# How substitutions shape a minibinder against an Exiguobacterium general stress protein

The surface this binder covers is a largely hydrophobic stretch of beta strands, bordered by a helix and by loops rich in glutamate. It belongs to an Exiguobacterium general stress protein with an FMN-binding split barrel domain. Every complex here is modelled, and every binding outcome is a prediction rather than a measurement.

Target sequence: MTRTEHLEATRILQHLFNASSFVGIDFGSGPNHHLLYFKRDGNESWLSIEGPWYVHSSGPSFNEDEQLHHLVGLRRERVRSVRLTEDNPNLELTFESGSVLFVNGYHEQYESWQAGDARPLGGEHFLLVAMPQGDLAVFAEDDV

Starting binder, 64 residues: VRARLRDLFRGSPLIRIDDDGTRTYEPRDRNALLTITPDGVAVVTNLDDPDDVEVIEMPFRLFR

Co-folded model of the target and the binder:
Amino acid sequence: MTRTEHLEATRILQHLFNASSFVGIDFGSGPNHHLLYFKRDGNESWLSIEGPWYVHSSGPSFNEDEQLHHLVGLRRERVRSVRLTEDNPNLELTFESGSVLFVNGYHEQYESWQAGDARPLGGEHFLLVAMPQGDLAVFAEDDV
Amino acid sequence: VRARLRDLFRGSPLIRIDDDGTRTYEPRDRNALLTITPDGVAVVTNLDDPDDVEVIEMPFRLFR
Repeated sequence: MTRTEHLEATRILQHLFNASSFVGIDFGSGPNHHLLYFKRDGNESWLSIEGPWYVHSSGPSFNEDEQLHHLVGLRRERVRSVRLTEDNPNLELTFESGSVLFVNGYHEQYESWQAGDARPLGGEHFLLVAMPQGDLAVFAEDDV
Repeated sequence: VRARLRDLFRGSPLIRIDDDGTRTYEPRDRNALLTITPDGVAVVTNLDDPDDVEVIEMPFRLFR
């Protein structure tokens, strides 16, 4: 992924998530398949997690068996920043508390995550898909 | 049209990368092949009817 492409994808992700509140989760059929909802001033964005994810909290005790509890614990927090890593399209959402949701963006064969805005009739304005092999598919109707 | 892009990639494992960088995906719930060239041309081939080929004219870009 070129520097220009990475910058464009990062700007779209910032548009979707910065200053948005994490408001809900639909749990999927798999251990990693979760759909997260974010809201900001009448706008809605979503993150579909299809692969491994991790919540890093600033607490002194961290337990992997409590990962879903940590994720739910982020509810109502605002996203302070979003980062797309350069080597692979890993996604990092840093919340105002300092907690970080990390979503792995690399798998040999399967998509890892998708992100977009609310879906009025006629589809999304923005859609990003972490494709297999570290590829990123980007749909953008408008510039951000 | 654009809403279907997310559905097309969901559960669609990569099965082949050709020497030219063309990637082939197999959507498990659609009985089809999705092929994406290095230039971003996407083609869906129906596995039940190999003459049924759809070129996807989508305004998406593939960042590698």

Each variant is built on the best design so far, called the parent. Substituted positions always belong to the binder.

## Tyrosine 25 to phenylalanine, methionine 58 to arginine, arginine 61 to lysine

Tyr25, in the second strand, rests against target Met131 and Pro132, while Met58 has no steady partner. Arg61, in the last strand, forms a salt bridge with target Glu8 and pairs its backbone with target Val138.

Set against the starting design, this variant is predicted to bind better and becomes the parent. Phe25 and Lys61 keep the old contacts, Arg58 stays free, and binder Leu62 gains target Met131. This comparison alone cannot divide the credit among the substitutions.

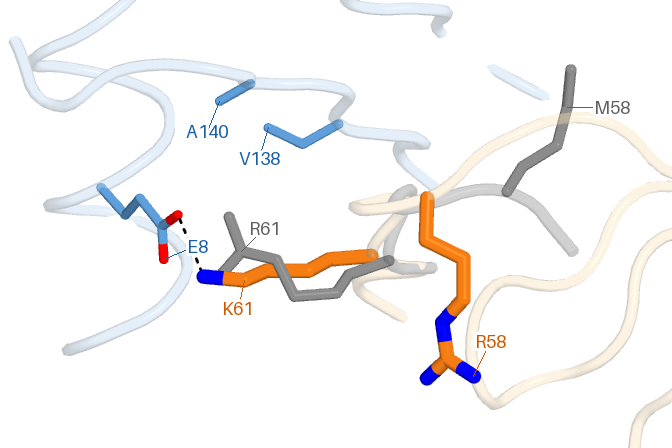
Arginine 61 to lysine and methionine 58 to arginine, with old side chains gray, new ones orange, and target Glu8, Val138 and Ala140 blue. Throughout, dashed lines are the polar contacts of just the one model drawn; the text counts only contacts that most of the models share.

## Proline 59 to glycine

Pro59, in the loop before the last strand, only grazes target Val138, Phe139 and Ala140. With glycine present, the binder's hold is expected to tighten, and the substitution is carried forward.

Gly59 itself hardly reaches the target, but binder Glu57 now lies against target Phe139. A more flexible loop may let its neighbours settle better.

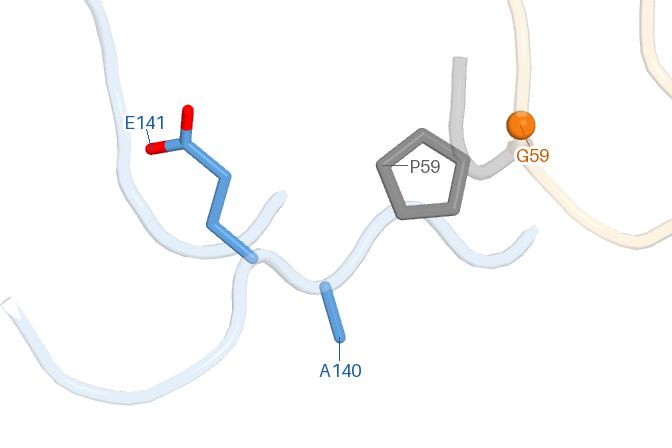
Proline 59 to glycine, near target Ala140 and Glu141.

## Proline 13 to arginine, glycine 59 to proline, phenylalanine 63 to arginine

Loop residue Pro13 contacts target Gln109 and Tyr110, and Gly59 skims target Phe139. Phe63, in the last strand, nestles among target Met1, Glu5, Ala9, Leu136 and Val138, pairing its backbone with Leu136.

As a result of these substitutions, much predicted affinity is lost, so the parent stays. Arg13 keeps the same partners, and Pro59 meets target Glu141 and Asp142. Arg63 gains a salt bridge to target Glu8 but gives up the backbone pairing and several nonpolar contacts, plausibly a poor trade.

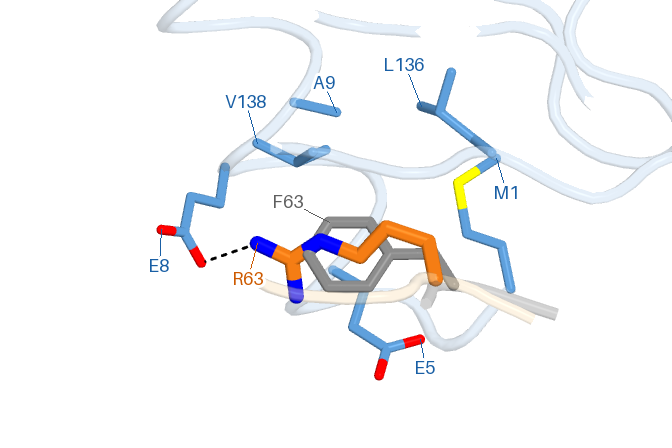
Phenylalanine 63 to arginine, with target Met1, Glu5, Glu8, Ala9, Leu136 and Val138.

## Phenylalanine 60 to valine

Loop residue Phe60 lies against target Ala137 and Phe139. Once valine replaces it, the modelled interaction is preserved at about the level of the parent, which is retained.

Val60 makes only glancing contact, suggesting that the aromatic ring contributes little overall despite touching the target.

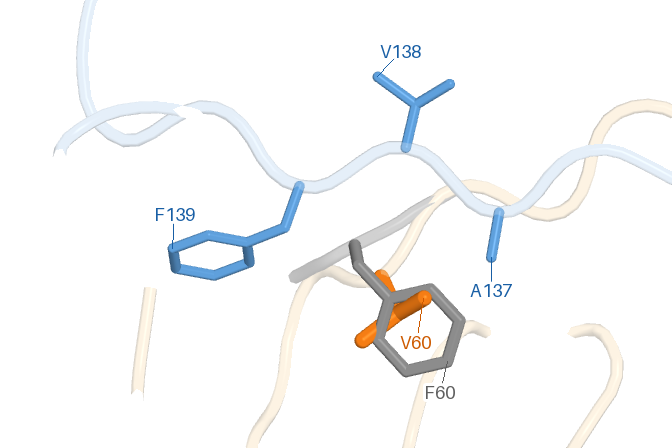
Phenylalanine 60 to valine, beside target Ala137, Val138 and Phe139.

## Arginine 6 to tyrosine, leucine 14 to isoleucine, leucine 62 to asparagine

Arg6, in the first helix, leans on target Trp46 and makes a backbone hydrogen bond to target Gln114. Loop residue Leu14 hydrogen-bonds through its backbone to target Gln109 and touches target Pro132. Leu62, in the last strand, contacts target Met131.

Compared with the parent, this variant has far inferior predicted binding and is dropped. The binder cannot be placed reliably, so there are no new contacts to interpret and no single substitution to blame.

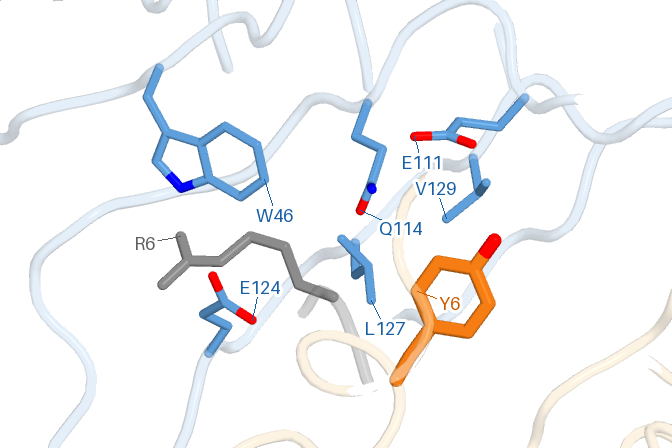
Arginine 6 to tyrosine, laid onto the parent's pose, with target Trp46, Glu111, Gln114, Glu124, Leu127 and Val129.

## Phenylalanine 25 to tyrosine

Phe25 sits against target Met131 and Pro132, and this substitution restores its original hydroxyl. With tyrosine present, the hold is predicted to loosen, so phenylalanine stays.

Tyr25 touches the same residues, leaving the contacts unable to explain the difference. One possibility is that a hydroxyl is costly to accommodate beside these nonpolar side chains.

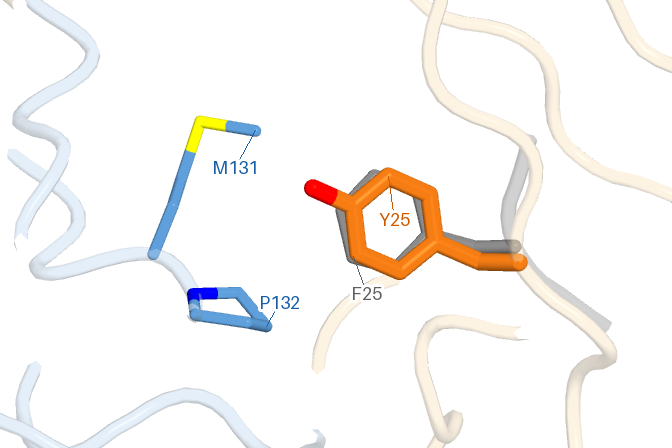
Phenylalanine 25 to tyrosine, beside target Met131 and Pro132.

## Phenylalanine 60 to isoleucine, leucine 62 to valine

Phe60 contacts target Ala137 and Phe139, and Leu62 contacts target Met131. As a result of the pair of substitutions, predicted affinity is gained, and this variant becomes the parent.

Ile60 only brushes the target, while Val62 keeps Met131. That target methionine now touches binder Arg23 instead of Phe25. Beta-branched residues favor extended backbones, so they may steady the segment that pairs with the target's strand, though neither substitution is isolated here.

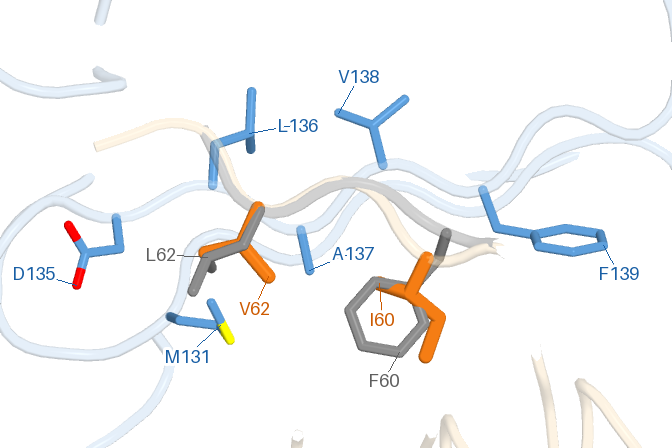
Leucine 62 to valine and phenylalanine 60 to isoleucine, with target Met131 and Asp135 through Phe139.

## Phenylalanine 63 to arginine

Phe63, lodged between the target's helix and its strand residues Leu136 and Val138, now changes alone. Once arginine is introduced, the computed interaction is severely undermined, and the parent stays.

Arg63 loses the ring's nonpolar contacts and the pairing with target Leu136, making just a backbone hydrogen bond with target Met1. This isolates position 63 as important, probably because a flexible, charged side chain cannot fill a site suited to a hydrophobic ring.

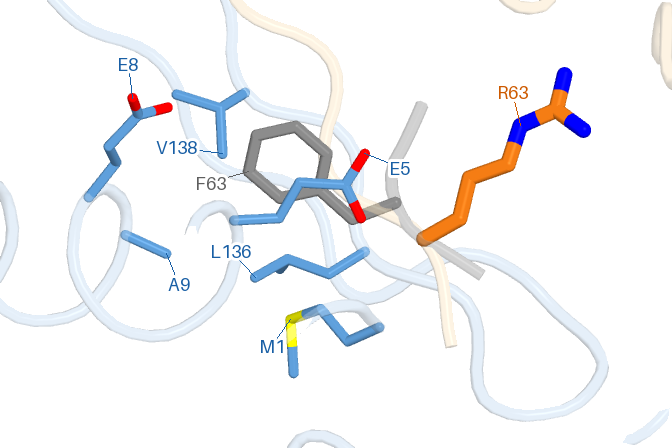
Phenylalanine 63 to arginine, among target Met1, Glu5, Glu8, Ala9, Leu136 and Val138.

## Arginine 6 to valine, serine 12 to tyrosine, leucine 14 to valine

In this parent, Arg6 contacts target Trp46, Gln114 and Leu127 and forms a salt bridge with target Glu124. Ser12 skims the target loop around Tyr110, and Leu14 engages target Gln109 and Pro132.

Set against the parent, the variant is predicted to bind far worse and is discarded. Val6 keeps nonpolar contacts but loses the salt bridge and the hydrogen bond to target Gln114. Tyr12 adds little, and Val14 has no steady contact. Losses at either 6 or 14 could account for the drop.

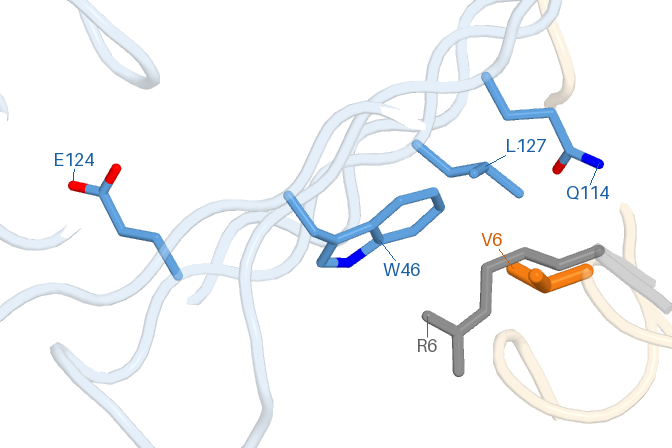
Arginine 6 to valine, with target Trp46, Gln114, Glu124 and Leu127.

## Aspartate 19 to glutamate

Asp19 occupies a loop with no lasting target contact. With glutamate present, the binder's grip is expected to hold about steady, and the parent is kept.

Glu19 also stays clear of the target, so a slightly longer side chain of the same charge presumably has little to affect.

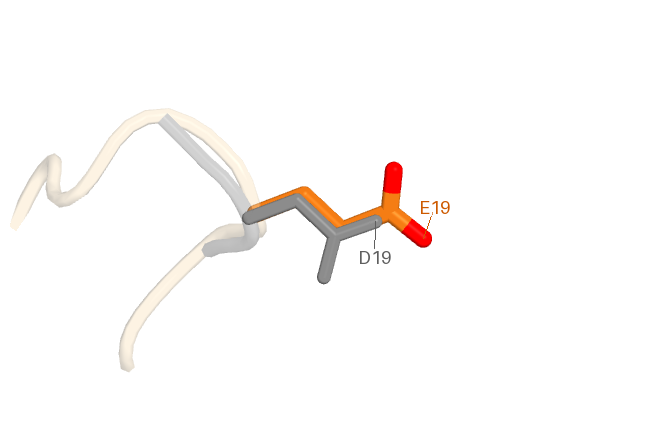
Aspartate 19 to glutamate, with no target residue close enough to draw.

## Proline 13 to leucine, isoleucine 60 to asparagine, phenylalanine 63 to tyrosine

Pro13 rests on target Gln109 and Tyr110, Ile60 grazes the target strand, and Phe63 fills its site beside the target helix. As a result of these substitutions, predicted affinity falls sharply, and none is kept.

Leu13 and Tyr63 retain the old partners, and Tyr63 adds a hydrogen bond to target Glu8. Asn60 touches target Phe139 and bonds to the backbone of target Ala140. These contacts do not explain the loss. Stripping water from new polar groups, or losing proline's rigidity, might outweigh the added bonds.

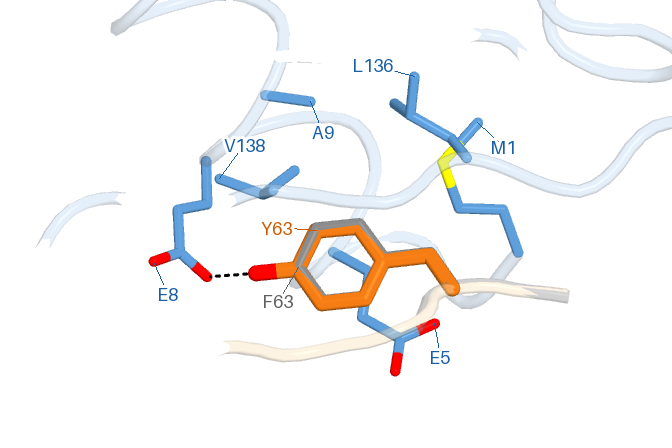
Phenylalanine 63 to tyrosine, with target Met1, Glu5, Glu8, Ala9, Leu136 and Val138.

## Lysine 61 to arginine

Lys61 lies along target Glu8, forms a salt bridge with it, and pairs with the backbone of target Val138. Once arginine is restored, the modelled interaction is undermined, so lysine stays.

Arg61 keeps the salt bridge and backbone pairing but no longer nestles against Glu8. Since both residues are positive, the preference probably reflects fit.

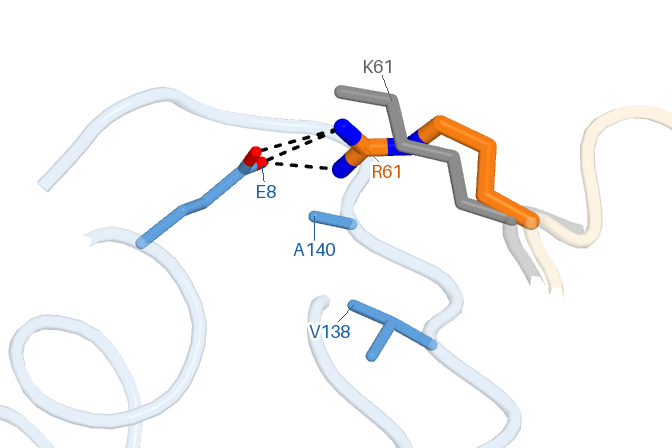
Lysine 61 to arginine, near target Glu8, Val138 and Ala140.

## Arginine 2 to methionine, glycine 11 to lysine

Helix residue Arg2 touches target Glu124 and Phe139, bonds to the Glu124 backbone, and forms a salt bridge with target Glu141. The backbone of loop residue Gly11 bonds to target Glu111.

Against the parent, this variant's predicted binding is inferior, and it is set aside. Met2 adds target Leu127 but loses arginine's polar interactions, while Lys11 has no steady partner. Either loss may matter, even though binder Arg10 picks up target Glu50 and Glu111.

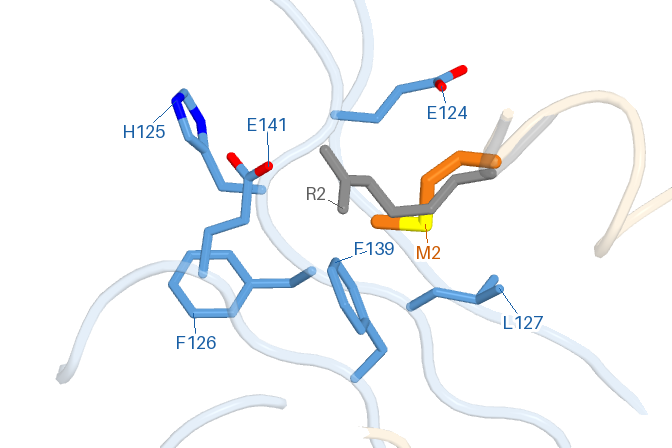
Arginine 2 to methionine, with target Glu124 through Leu127, Phe139 and Glu141.

## Phenylalanine 9 to leucine, arginine 10 to glutamate, glutamate 57 to alanine

Phe9, in the helix, covers target Val129 and Met131. Neighbouring Arg10 touches target His33, and Glu57, in the fifth strand, touches target Phe139. With all three substitutions present, the hold is predicted to loosen greatly, so the parent stays.

Leu9 keeps target Val129 but loses Met131, as do binder Arg23 and Val62. Glu10 gains a backbone bond to target Glu111 but sits near the like charge of target Glu50, and Ala57 scarcely reaches Phe139. Poorer hydrophobic coverage and charge repulsion are both plausible causes.

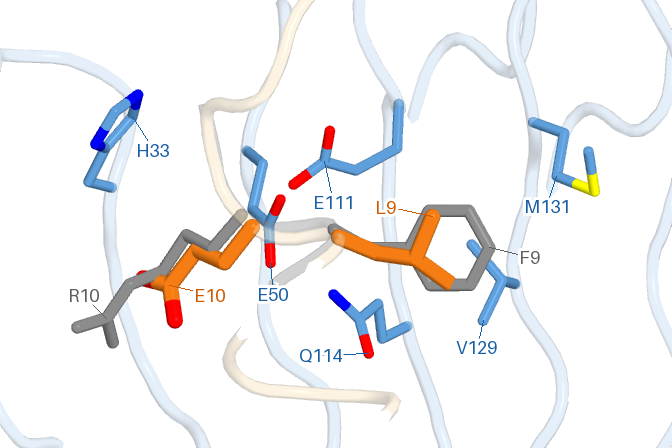
Arginine 10 to glutamate and phenylalanine 9 to leucine, with target His33, Glu50, Glu111, Gln114, Val129 and Met131.

## Glutamate 57 to alanine

Glu57, which lies against target Phe139, now changes alone. As a result, predicted affinity is neither clearly gained nor lost, and the parent is retained.

Ala57 still touches Phe139, so the carboxylate seems dispensable. This points toward position 9, position 10 or both as the source of the preceding variant's loss.

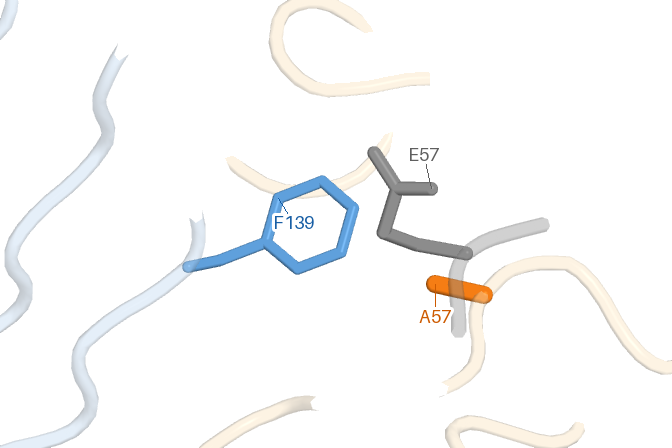
Glutamate 57 to alanine, beside target Phe139.

## Phenylalanine 25 to tyrosine, valine 62 to leucine

Phe25 contacts target Pro132, and Val62 contacts target Met131. Once both return to their starting identities, the computed interaction is strongly undermined, and the variant is dropped.

Leu62 shifts to target Ala137, and target Met131 touches binder Tyr25 in place of Arg23. Tyrosine alone gives a smaller predicted loss on an earlier parent, which hints that Val62 matters too, although the backgrounds differ.

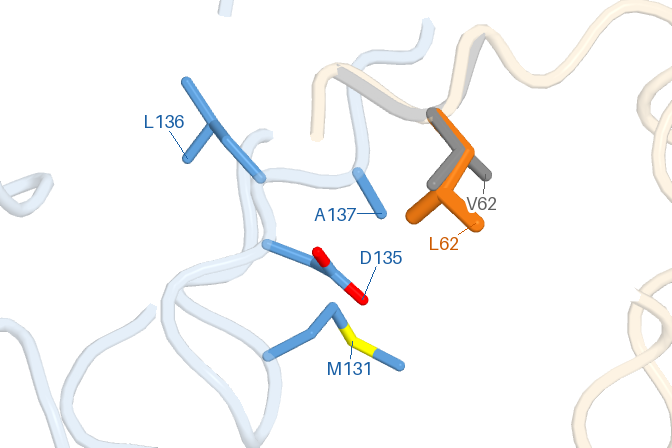
Valine 62 to leucine, with target Met131, Asp135, Leu136 and Ala137.

## The resulting design and what this target wants

The best design is the variant that introduces Ile60 and Val62, inheriting Phe25, Arg58, Gly59 and Lys61. It is predicted to bind far better than the start, with a confidently modelled interface.

Final sequence: VRARLRDLFRGSPLIRIDDDGTRTFEPRDRNALLTITPDGVAVVTNLDDPDDVEVIERGIKVFR

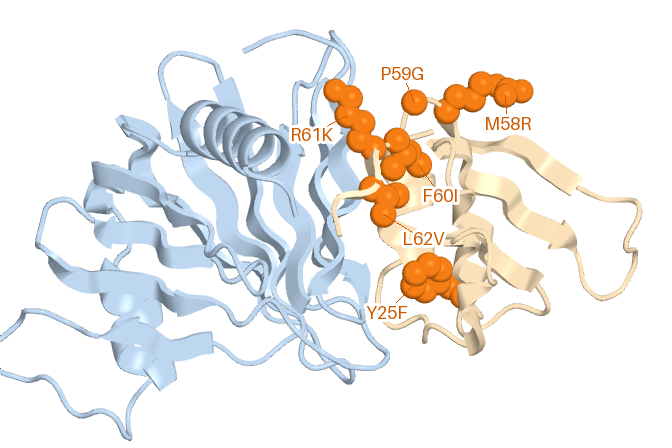
The whole final complex, with the target pale blue, the binder pale orange, and side chains that differ from the start as orange spheres.

The predictions favor a binder strand that pairs with target Leu136 and Val138, carrying phenylalanine at 63 and lysine at 61 beside target Glu8. They also favor glycine over proline at 59, and phenylalanine over tyrosine at 25 near target Pro132. Single substitutions support each of these choices, whereas beta-branched Ile60 and Val62 are supported as a pair.

Evidence for the binder's helix and following loop comes only from combined substitutions. It favors keeping Arg2 and Arg6 near the target's acidic loops, Phe9 over target Val129 and Met131, and Gly11, Pro13 and Leu14 along the target loop from Gln109 to Glu111. Binder positions 19 and 57 tolerate the substitutions tried.

The predictions argue most clearly against arginine at 63, and more tentatively against a negative charge at 10 near target Glu50. They also caution against replacing hydrophobic interface residues with polar ones merely to gain a hydrogen bond or salt bridge.